# Side-chain substitutions in a nanobody against a YerC/YecD family protein

Target, the YerC/YecD family TrpR-related protein of Phoenicibacter congonensis: MDKKEQIDTLVDLLVRADNEGFVRNLLEDLFTYKEIGDLASRLNVALLLDNGVSYSEIEKQTGASATTIARVSKCLNHGAGGYQEAIRILKDKSVE

Starting nanobody, numbered sequentially along the chain: EVQLVESGGGLVQAGGSLRLSCVASGIPRKMIFAAWYRQPPGNERDWVATIFGDDTVYADSVKGRFTVSRDNAKNTLYLQMNSLEPEDTATYYCWDVIRSIWGQGTLVTVSS

Co-folded model of the target and the binder:
């Protein structure tokens, strides 16, 4: 089974997730503490970038390196669209 | 309508303490990613502190003197300010980062 097929199973599982407790437990089982922190940090960086916060301030607020911030910025603006849709979902009061 | 309203500002002597509140209405219960900023008179807005879930980060100028906390039941963000200095004089703003909304600010004046 190649890496694409393995990712498809993970994607199918996440699409079906509909419970906060389950999602929290799944993240804790699938990821190390460091991995969860890194993922959460990248999302926080994306949110600050979307609000127009400078790289210097983002470094201070998150501890993320300039390289990480630049990579997130590239993905936010020119990536697969995942950050843009995630931000839209988080801001949408009707979904919450 | 979604609103953030700061309160608790006022006049205080150097060395004193104040507790600012930011009450959120019309939004989901948690302000899980929020920040305090301040704007000193005649100056640009400065970052003070940020809360990410259970984690807090502070600007060097306030570290050890200011503490951010959150009461999810009251949908309120707090800024406890101790050992206040005249340089802390500013209008203080809270900011919900996820929803991109700012409060209108509360004025803190620290006299020497």
């Amino acid at each position: 089974m190649d890496k694409k097929e393995q990712i498809d199973t993970l994607v199918d599982l996440l699409v079906r997730a509909d419970n906060e407790g389950f999602v929290r437990n799944l993240l804790e089982d699938l990821f190390t503490y460091k991995e969860i922190g890194d993922l959460a940090s990248r999302l926080n960086v994306a949110l600050l970038l979307d609000n127009g916060v400078s790289y210097s301030e983002i470094e201070k607020q998150t501890g993320a390196s300039a390289t990480t911030i630049a990579r997130v910025s590239k993905c936010l603006n020119h990536g697969a669209g995942g950050y843009q849709e995630a931000i839209r979902i988080l801001k949408d009061k009707s979904v919450e | 309508e979604v609103q953030l309203v700061e309160s608790g500002g006022g006049l205080v002597q150097a060395g004193g303490s104040l507790r600012l509140s930011c009450v959120a209405s019309g939004i989901p219960r948690k302000m899980i990613f929020a920040a305090w900023y301040r704007q000193p008179p005649g100056n640009e807005r400065d970052w003070v502190a940020t809360i990410f879930g259970d984690d807090t980060v502070y600007a060097d100028s306030v570290k050890g003197r200011f503490t951010v906390s959150r009461d999810n039941a009251k949908n309120t963000l707090y800024l406890q300010m101790n050992s206040l200095e005249p340089e802390d004089t500013a209008t203080y703003y809270c900011w919900d980062v996820i929803r991109s909304i700012w409060g209108q600010g509360t004025l803190v004046t620290v006299s020497s």

All structures and effects on binding were computed, not measured.

## Trial 1: G26W + F33Q + F52L + S100T

In the starting nanobody, the first template, F33 (CDR1) lay against target N44, L47 and L48, and F52 (CDR2) against target N44, Q61 and T62. S100 (CDR3) hydrogen-bonded to target N51 and K91, while G26 (CDR1) made no lasting contact.

The variant was predicted to bind much more weakly and could not be placed reliably. Two aromatic rings had been removed together, but no single substitution could be blamed.

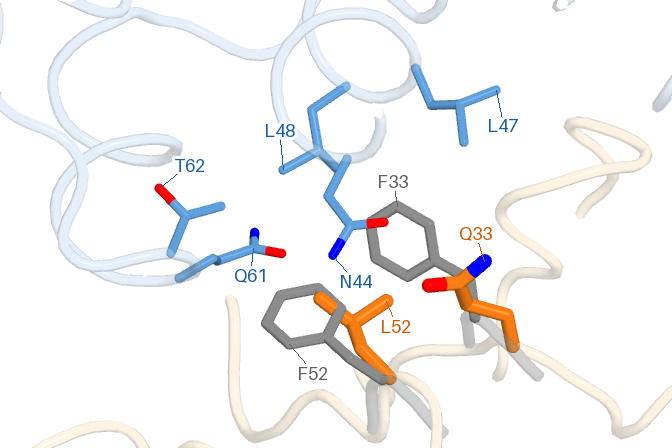
F33Q + F52L on the template's pose near target N44, L47, L48, Q61 and T62, with old side chains gray, new ones orange and target residues blue. The close-ups each come from a single predicted structure, whose polar contacts are dashed; the text follows the consensus of the predictions, so the two can differ.

## Trial 2: F52V + W95G + I98M + R99W

Alongside F52, this trial changed CDR3, where W95 rested on target L48, N51 and V53, I98 met target L90, and R99 grazed target K91.

This combination came out far behind in the prediction, with no dependable pose. Valine and glycine probably left much of the surface beneath the two rings uncovered.

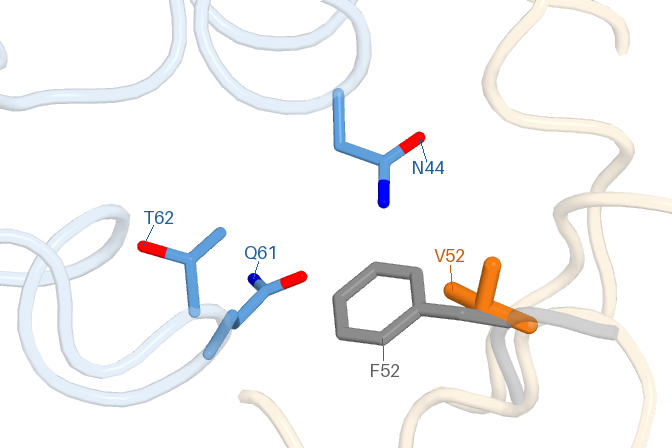
F52V overlaid on the template's pose near target N44, Q61 and T62.

## Trial 3: P28T + V97I + R99I

Binder P28 (CDR1) had no persistent contact, and R99 only brushed target K91. V97 (CDR3) touched target L48 and hydrogen-bonded through its backbone to target N51.

Predicted binding was essentially unchanged, and the template stayed. T28 hydrogen-bonded to the backbone of target K93 and S94, I97 added target L47, and I99 met target S94 and V95. Binder W95 lost target L48, which may have offset these additions.

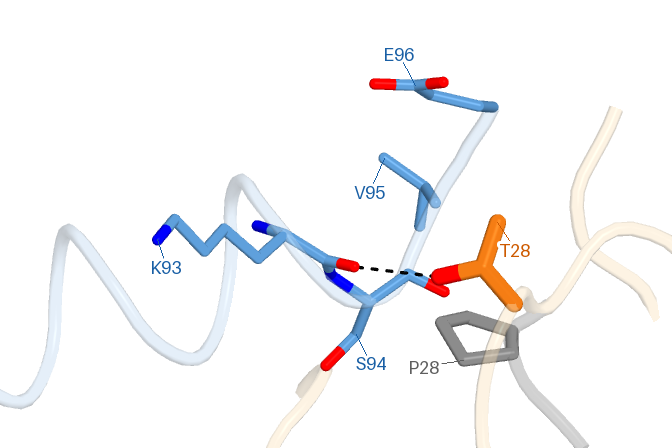
P28T beside target K93, S94, V95 and E96.

## Trial 4: T50V + F52Y + V97L

Binder T50 (CDR2) hydrogen-bonded to target Q61, a residue F52 also touched, and V97 sat against target L48.

The substitutions were predicted to diminish binding sharply, and no convincing complex emerged. Valine lacks the hydroxyl needed for the Q61 bond, while tyrosine adds one to a ring that may have had no room for it.

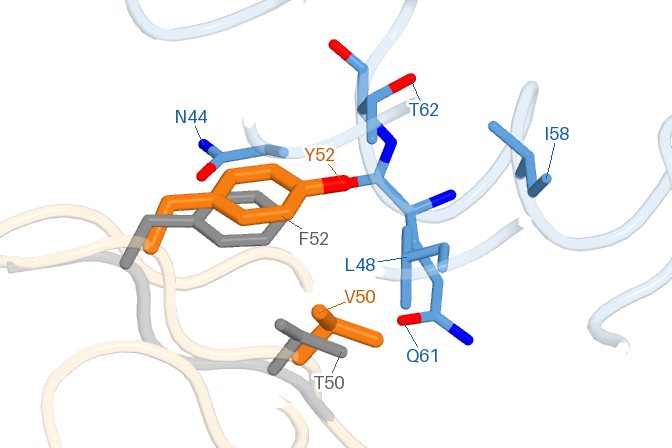
F52Y + T50V on the template's pose near target N44, L48, I58, Q61 and T62.

## Trial 5: F33H + T50I + F52G + V57E

Binder F33, T50 and F52 together spanned the target from L47 and L48 to Q61 and T62. V57 (CDR2) skimmed target K60 and Q61.

The prediction put the variant far behind and left its placement uncertain. Removing both the T50 hydroxyl and the F52 ring plausibly undid the hold around target Q61.

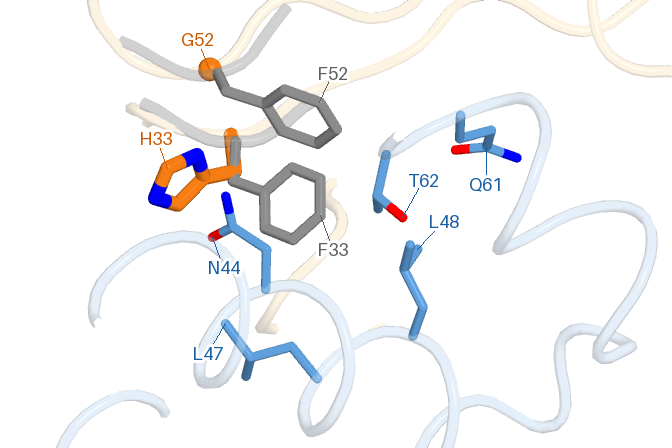
F33H + F52G on the template's pose near target N44, L47, L48, Q61 and T62.

## Trial 6: K30R + V57I + S100T

Binder K30 (CDR1) had no regular partner, V57 lightly touched target K60 and Q61, and S100 bonded to target N51 and K91.

Much weaker binding was predicted. Yet I57 settled against target Q61 and T100 kept both hydrogen bonds. R30 approached the like-charged target R24, but the contacts did not clearly explain so large a loss.

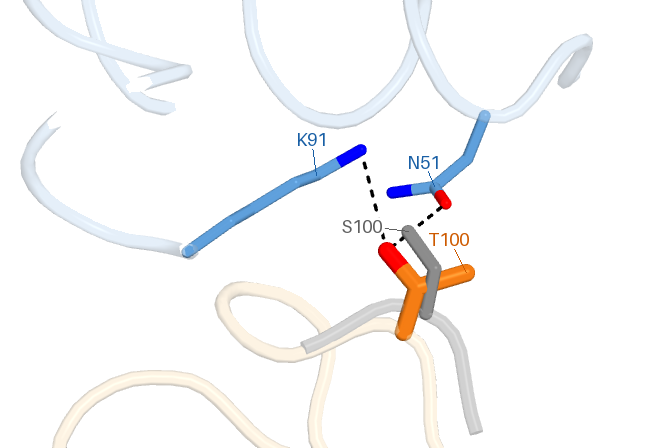
S100T beside target N51 and K91.

## Trial 7: G26E + V57H + S100W

Binder G26 was not engaged and V57 only marginally so, whereas S100 linked target N51 and K91 by hydrogen bonds.

The variant fell far behind in the prediction, without a trustworthy pose. Tryptophan may have been too bulky for the serine's site, or G26E may have strained CDR1 by replacing a flexible glycine.

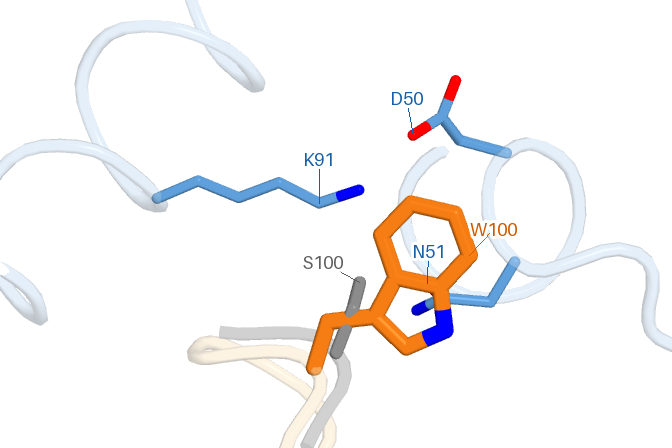
S100W beside target D50, N51 and K91.

## Trial 8: P28F + V57L + I98L

Of these binder residues, only I98 made a firm contact, with target L90. V57 grazed target K60 and Q61, and P28 lacked a partner.

Binding was predicted to be far weaker, and the nanobody found no reliable position. All the new side chains were hydrophobic, suggesting that shape mattered as well as nonpolar surface.

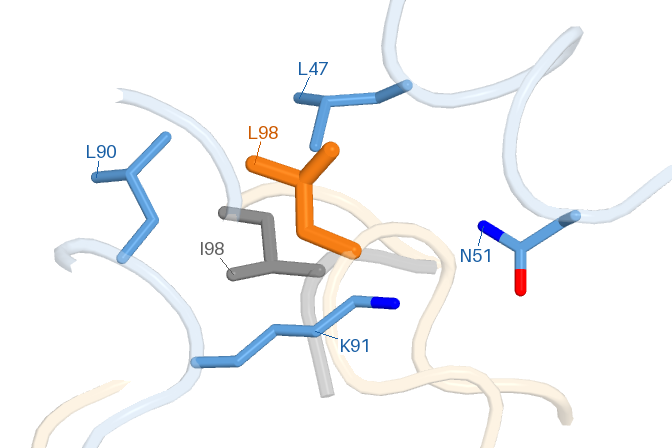
I98L on the template's pose near target L47, N51, L90 and K91.

## Trial 9: F33Y + F52D

The two binder rings shared target N44, with F33 extending to target L47 and L48, and F52 to target Q61 and T62.

The pair was predicted to diminish binding greatly and gave no credible pose. Aspartate offered a small charged group, costly to bury, in place of a broad ring, though the tyrosine could also have contributed.

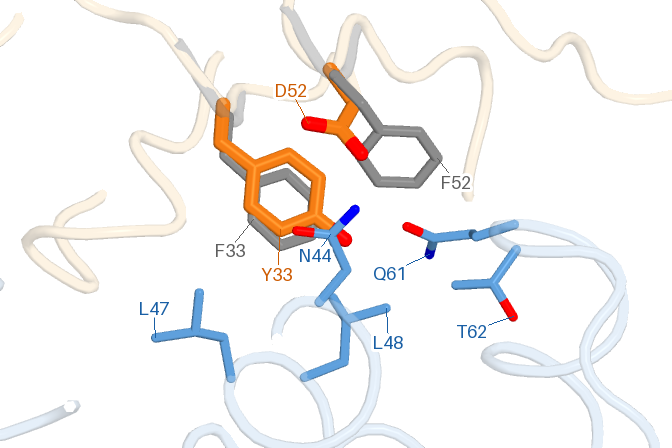
F33Y + F52D on the template's pose near target N44, L47, L48, Q61 and T62.

## Trial 10: P28T + F33A + I98V + S100N

Binder F33 covered target N44, L47 and L48, I98 touched target L90, and S100 bonded to target N51 and K91. P28 was unengaged.

The variant came out level in the prediction and was not kept. A33 lost contact, and N100 touched target N51 without the hydrogen bonds. However, binder F52 reached target L48 and V98 met target L47, L90 and K91, so neighbors apparently could stand in for F33.

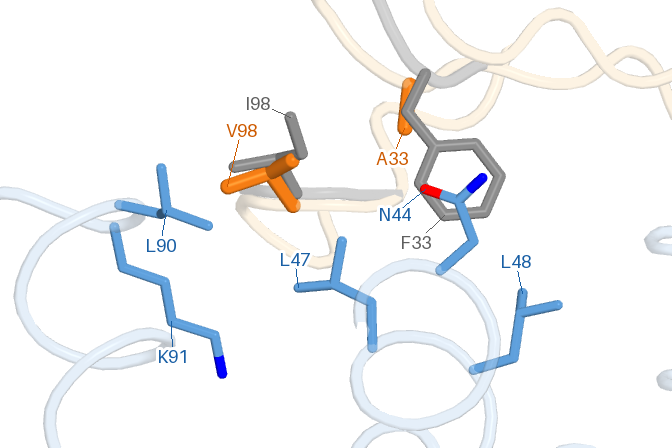
I98V + F33A near target N44, L47, L48, L90 and K91.

## Trial 11: K30L + F33L + F52N + I98R

Binder F33 and F52 flanked target N44, I98 leaned on target L90, and K30 had no stable contact.

This variant was predicted to bind more weakly. L33 retained only target N44, which N52 scarcely reached. R98 still met target L90, but binder S100 lost its bond to target K91. Since F33 had seemed dispensable, losing the F52 ring was a likelier cause.

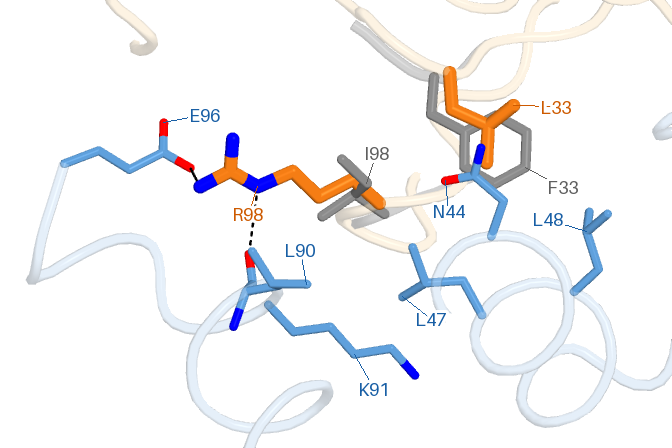
I98R + F33L near target N44, L47, L48, L90, K91 and E96.

## Trial 12: V97T + I98Y + S100D

In CDR3, V97 and I98 touched target L48 and L90 respectively, and S100 bonded to target N51 and K91.

The prediction placed this set far behind, with no well-defined complex. Bringing polar groups up to the target's leucines may have cost more than an aspartate near target K91 could repay.

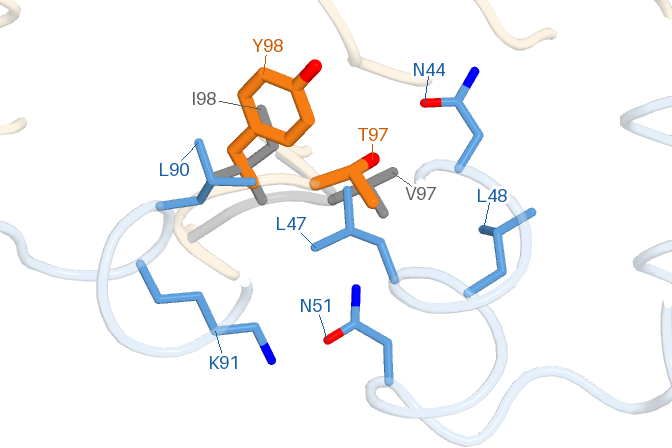
I98Y + V97T near target N44, L47, L48, N51, L90 and K91.

## Trial 13: K30R + A34M + V57N + R99I

Binder K30 and A34 (CDR1) made no lasting contacts. V57 brushed target K60 and Q61, and R99 brushed target K91.

The set was predicted to boost binding and became the template. N57 lay against target Q61 and hydrogen-bonded to its backbone, something valine's side chain cannot do. This was a plausible source of the gain, though it was not isolated. M34 stayed out of contact, and I99 removed a positive charge near target K91 and K93. R30 again neared target R24, so that pairing alone probably did not account for trial 6.

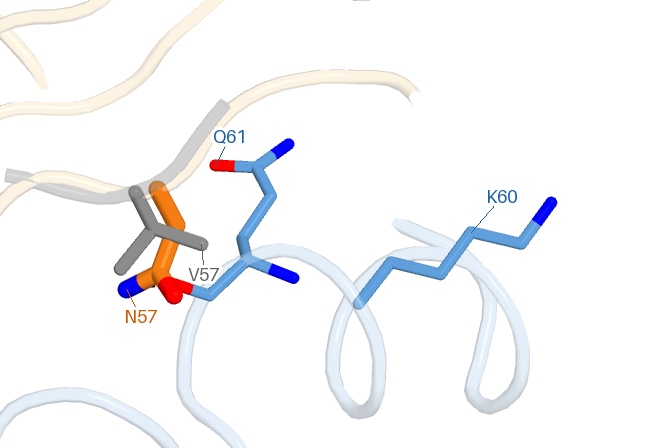
V57N beside target K60 and Q61.

## Trial 14: P28T + V97I

In the new template, P28 grazed target K93, while V97 touched target L47 and L48 and bonded through its backbone to target N51.

No appreciable change in binding was predicted, and the template was retained. T28 hydrogen-bonded to the backbone of target K93, S94 and V95, and I97 kept the valine's contacts. Perhaps in exchange, binder F33 lost target N44 and L48, and S100 lost its bond to target K91.

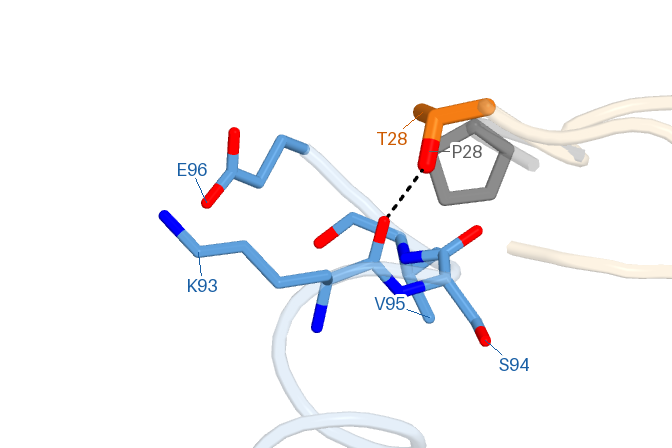
P28T near target K93, S94, V95 and E96.

## Trial 15: P28R + F33M + I99W + S100P

Binder P28 skimmed target K93, and I99 skimmed target L90, K91 and K93. F33 lay on target N44, L47 and L48, and S100 bonded to target N51 and K91.

The variant came out behind in the prediction. The pose shifted, with W99 against target K93 and E96, and M33 no longer on target L48. Proline removed the S100 hydrogen bonds and may have distorted CDR3, as binder V97 also lost target L47.

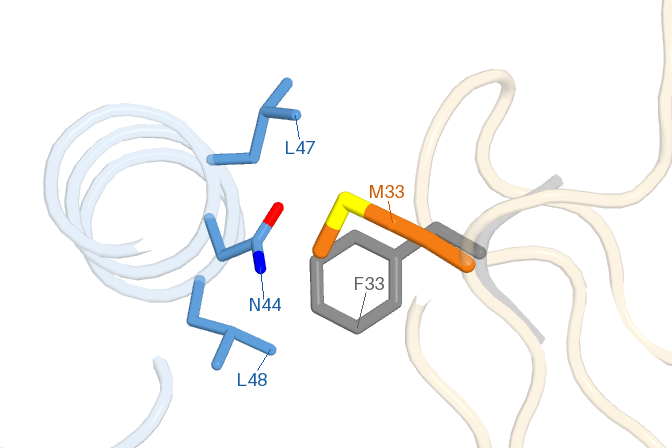
F33M beside target N44, L47 and L48.

## Trial 16: P28T + F33A + V97I

Binder P28 lightly touched target K93, while F33 and V97 both pressed on target L47 and L48.

This design was predicted to bind more tightly and became the template. T28 again bonded to the backbone at the target's C-terminal end. A33 made no contact, but binder F52 gained target L48 and I98 gained target L47.

Only F33A distinguished this variant from trial 14, so alanine earned the credit in this background. Removing the ring probably relieved crowding beside the larger I97.

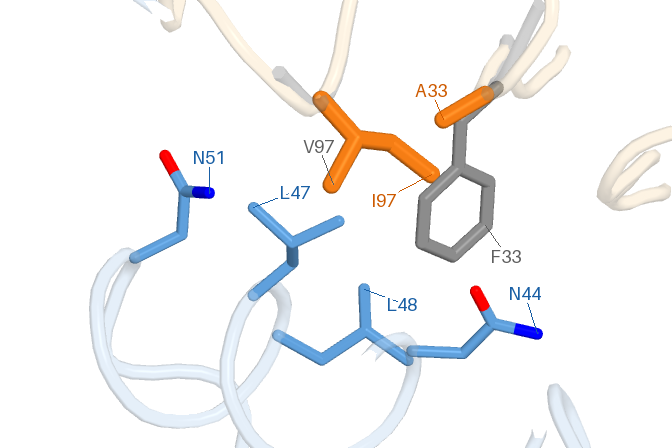
V97I + F33A near target N44, L47, L48 and N51.

## Trial 17: R29S + I32L

In CDR1, R29 touched and hydrogen-bonded to target S94, while I32 had no consistent contact.

The pair came out ahead in the prediction and was kept. S29 touched target S94 without the hydrogen bond, and L32 remained unengaged. Elsewhere, framework Y37 gained a hydrogen bond to target E57, and binder F52 met target T62. The substituted residues' contacts did not explain the gain, which may have reflected a better-seated loop.

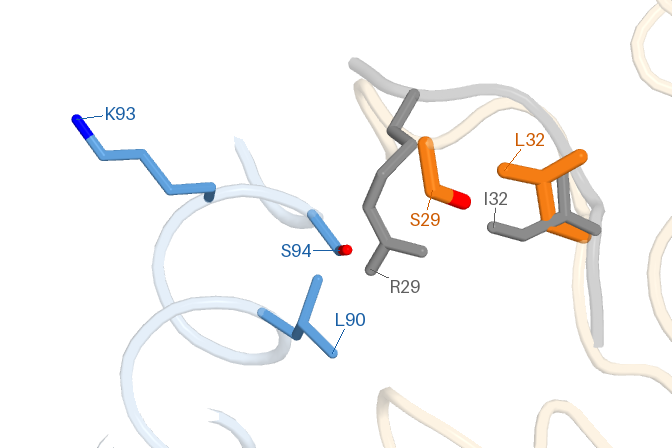
R29S + I32L near target L90, K93 and S94.

## The final design

The best design came from trial 17 and carried P28T + R29S + K30R + I32L + F33A + A34M + V57N + V97I + R99I. It was predicted to bind much more tightly than the starting nanobody, with a confidently modelled interface.

Final sequence: EVQLVESGGGLVQAGGSLRLSCVASGITSRMLAMAWYRQPPGNERDWVATIFGDDTNYADSVKGRFTVSRDNAKNTLYLQMNSLEPEDTATYYCWDIIISIWGQGTLVTVSS

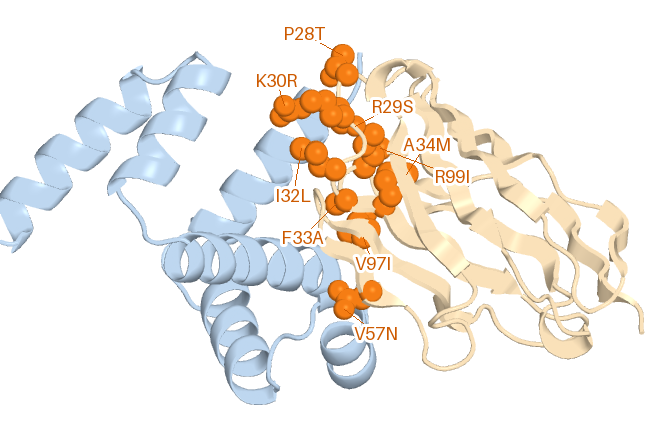
The final complex, with the target pale blue, the binder pale orange and side chains that differ from the start as orange spheres.

## What the predictions favored

The target's helical L47, L48 and L90 favored hydrophobic partners, supplied by binder W95, I97, I98 and F52. Every variant replacing F52 fell behind, although each carried other substitutions. At binder position 33, alanine was preferred to phenylalanine once T28 and I97 were present.

Around this core, the predictions favored neutral hydrogen-bonding groups. Binder Y37, T50 and N57 converged on target Q61, with W47 alongside, while S100 and the I97 backbone held target N51. At the target's C-terminal end, binder T28 and G26 bonded to the backbone, and I99 covered target S94 and V95. Binder R30 formed a salt bridge with target E20 despite the nearby target R24.

The changes to avoid, judged from combinations, were replacing F52 or W95, removing the T50 hydroxyl, bringing polar groups against the target's leucines, and putting tryptophan or proline at binder position 100. Additional contacts alone did not ensure tighter predicted binding.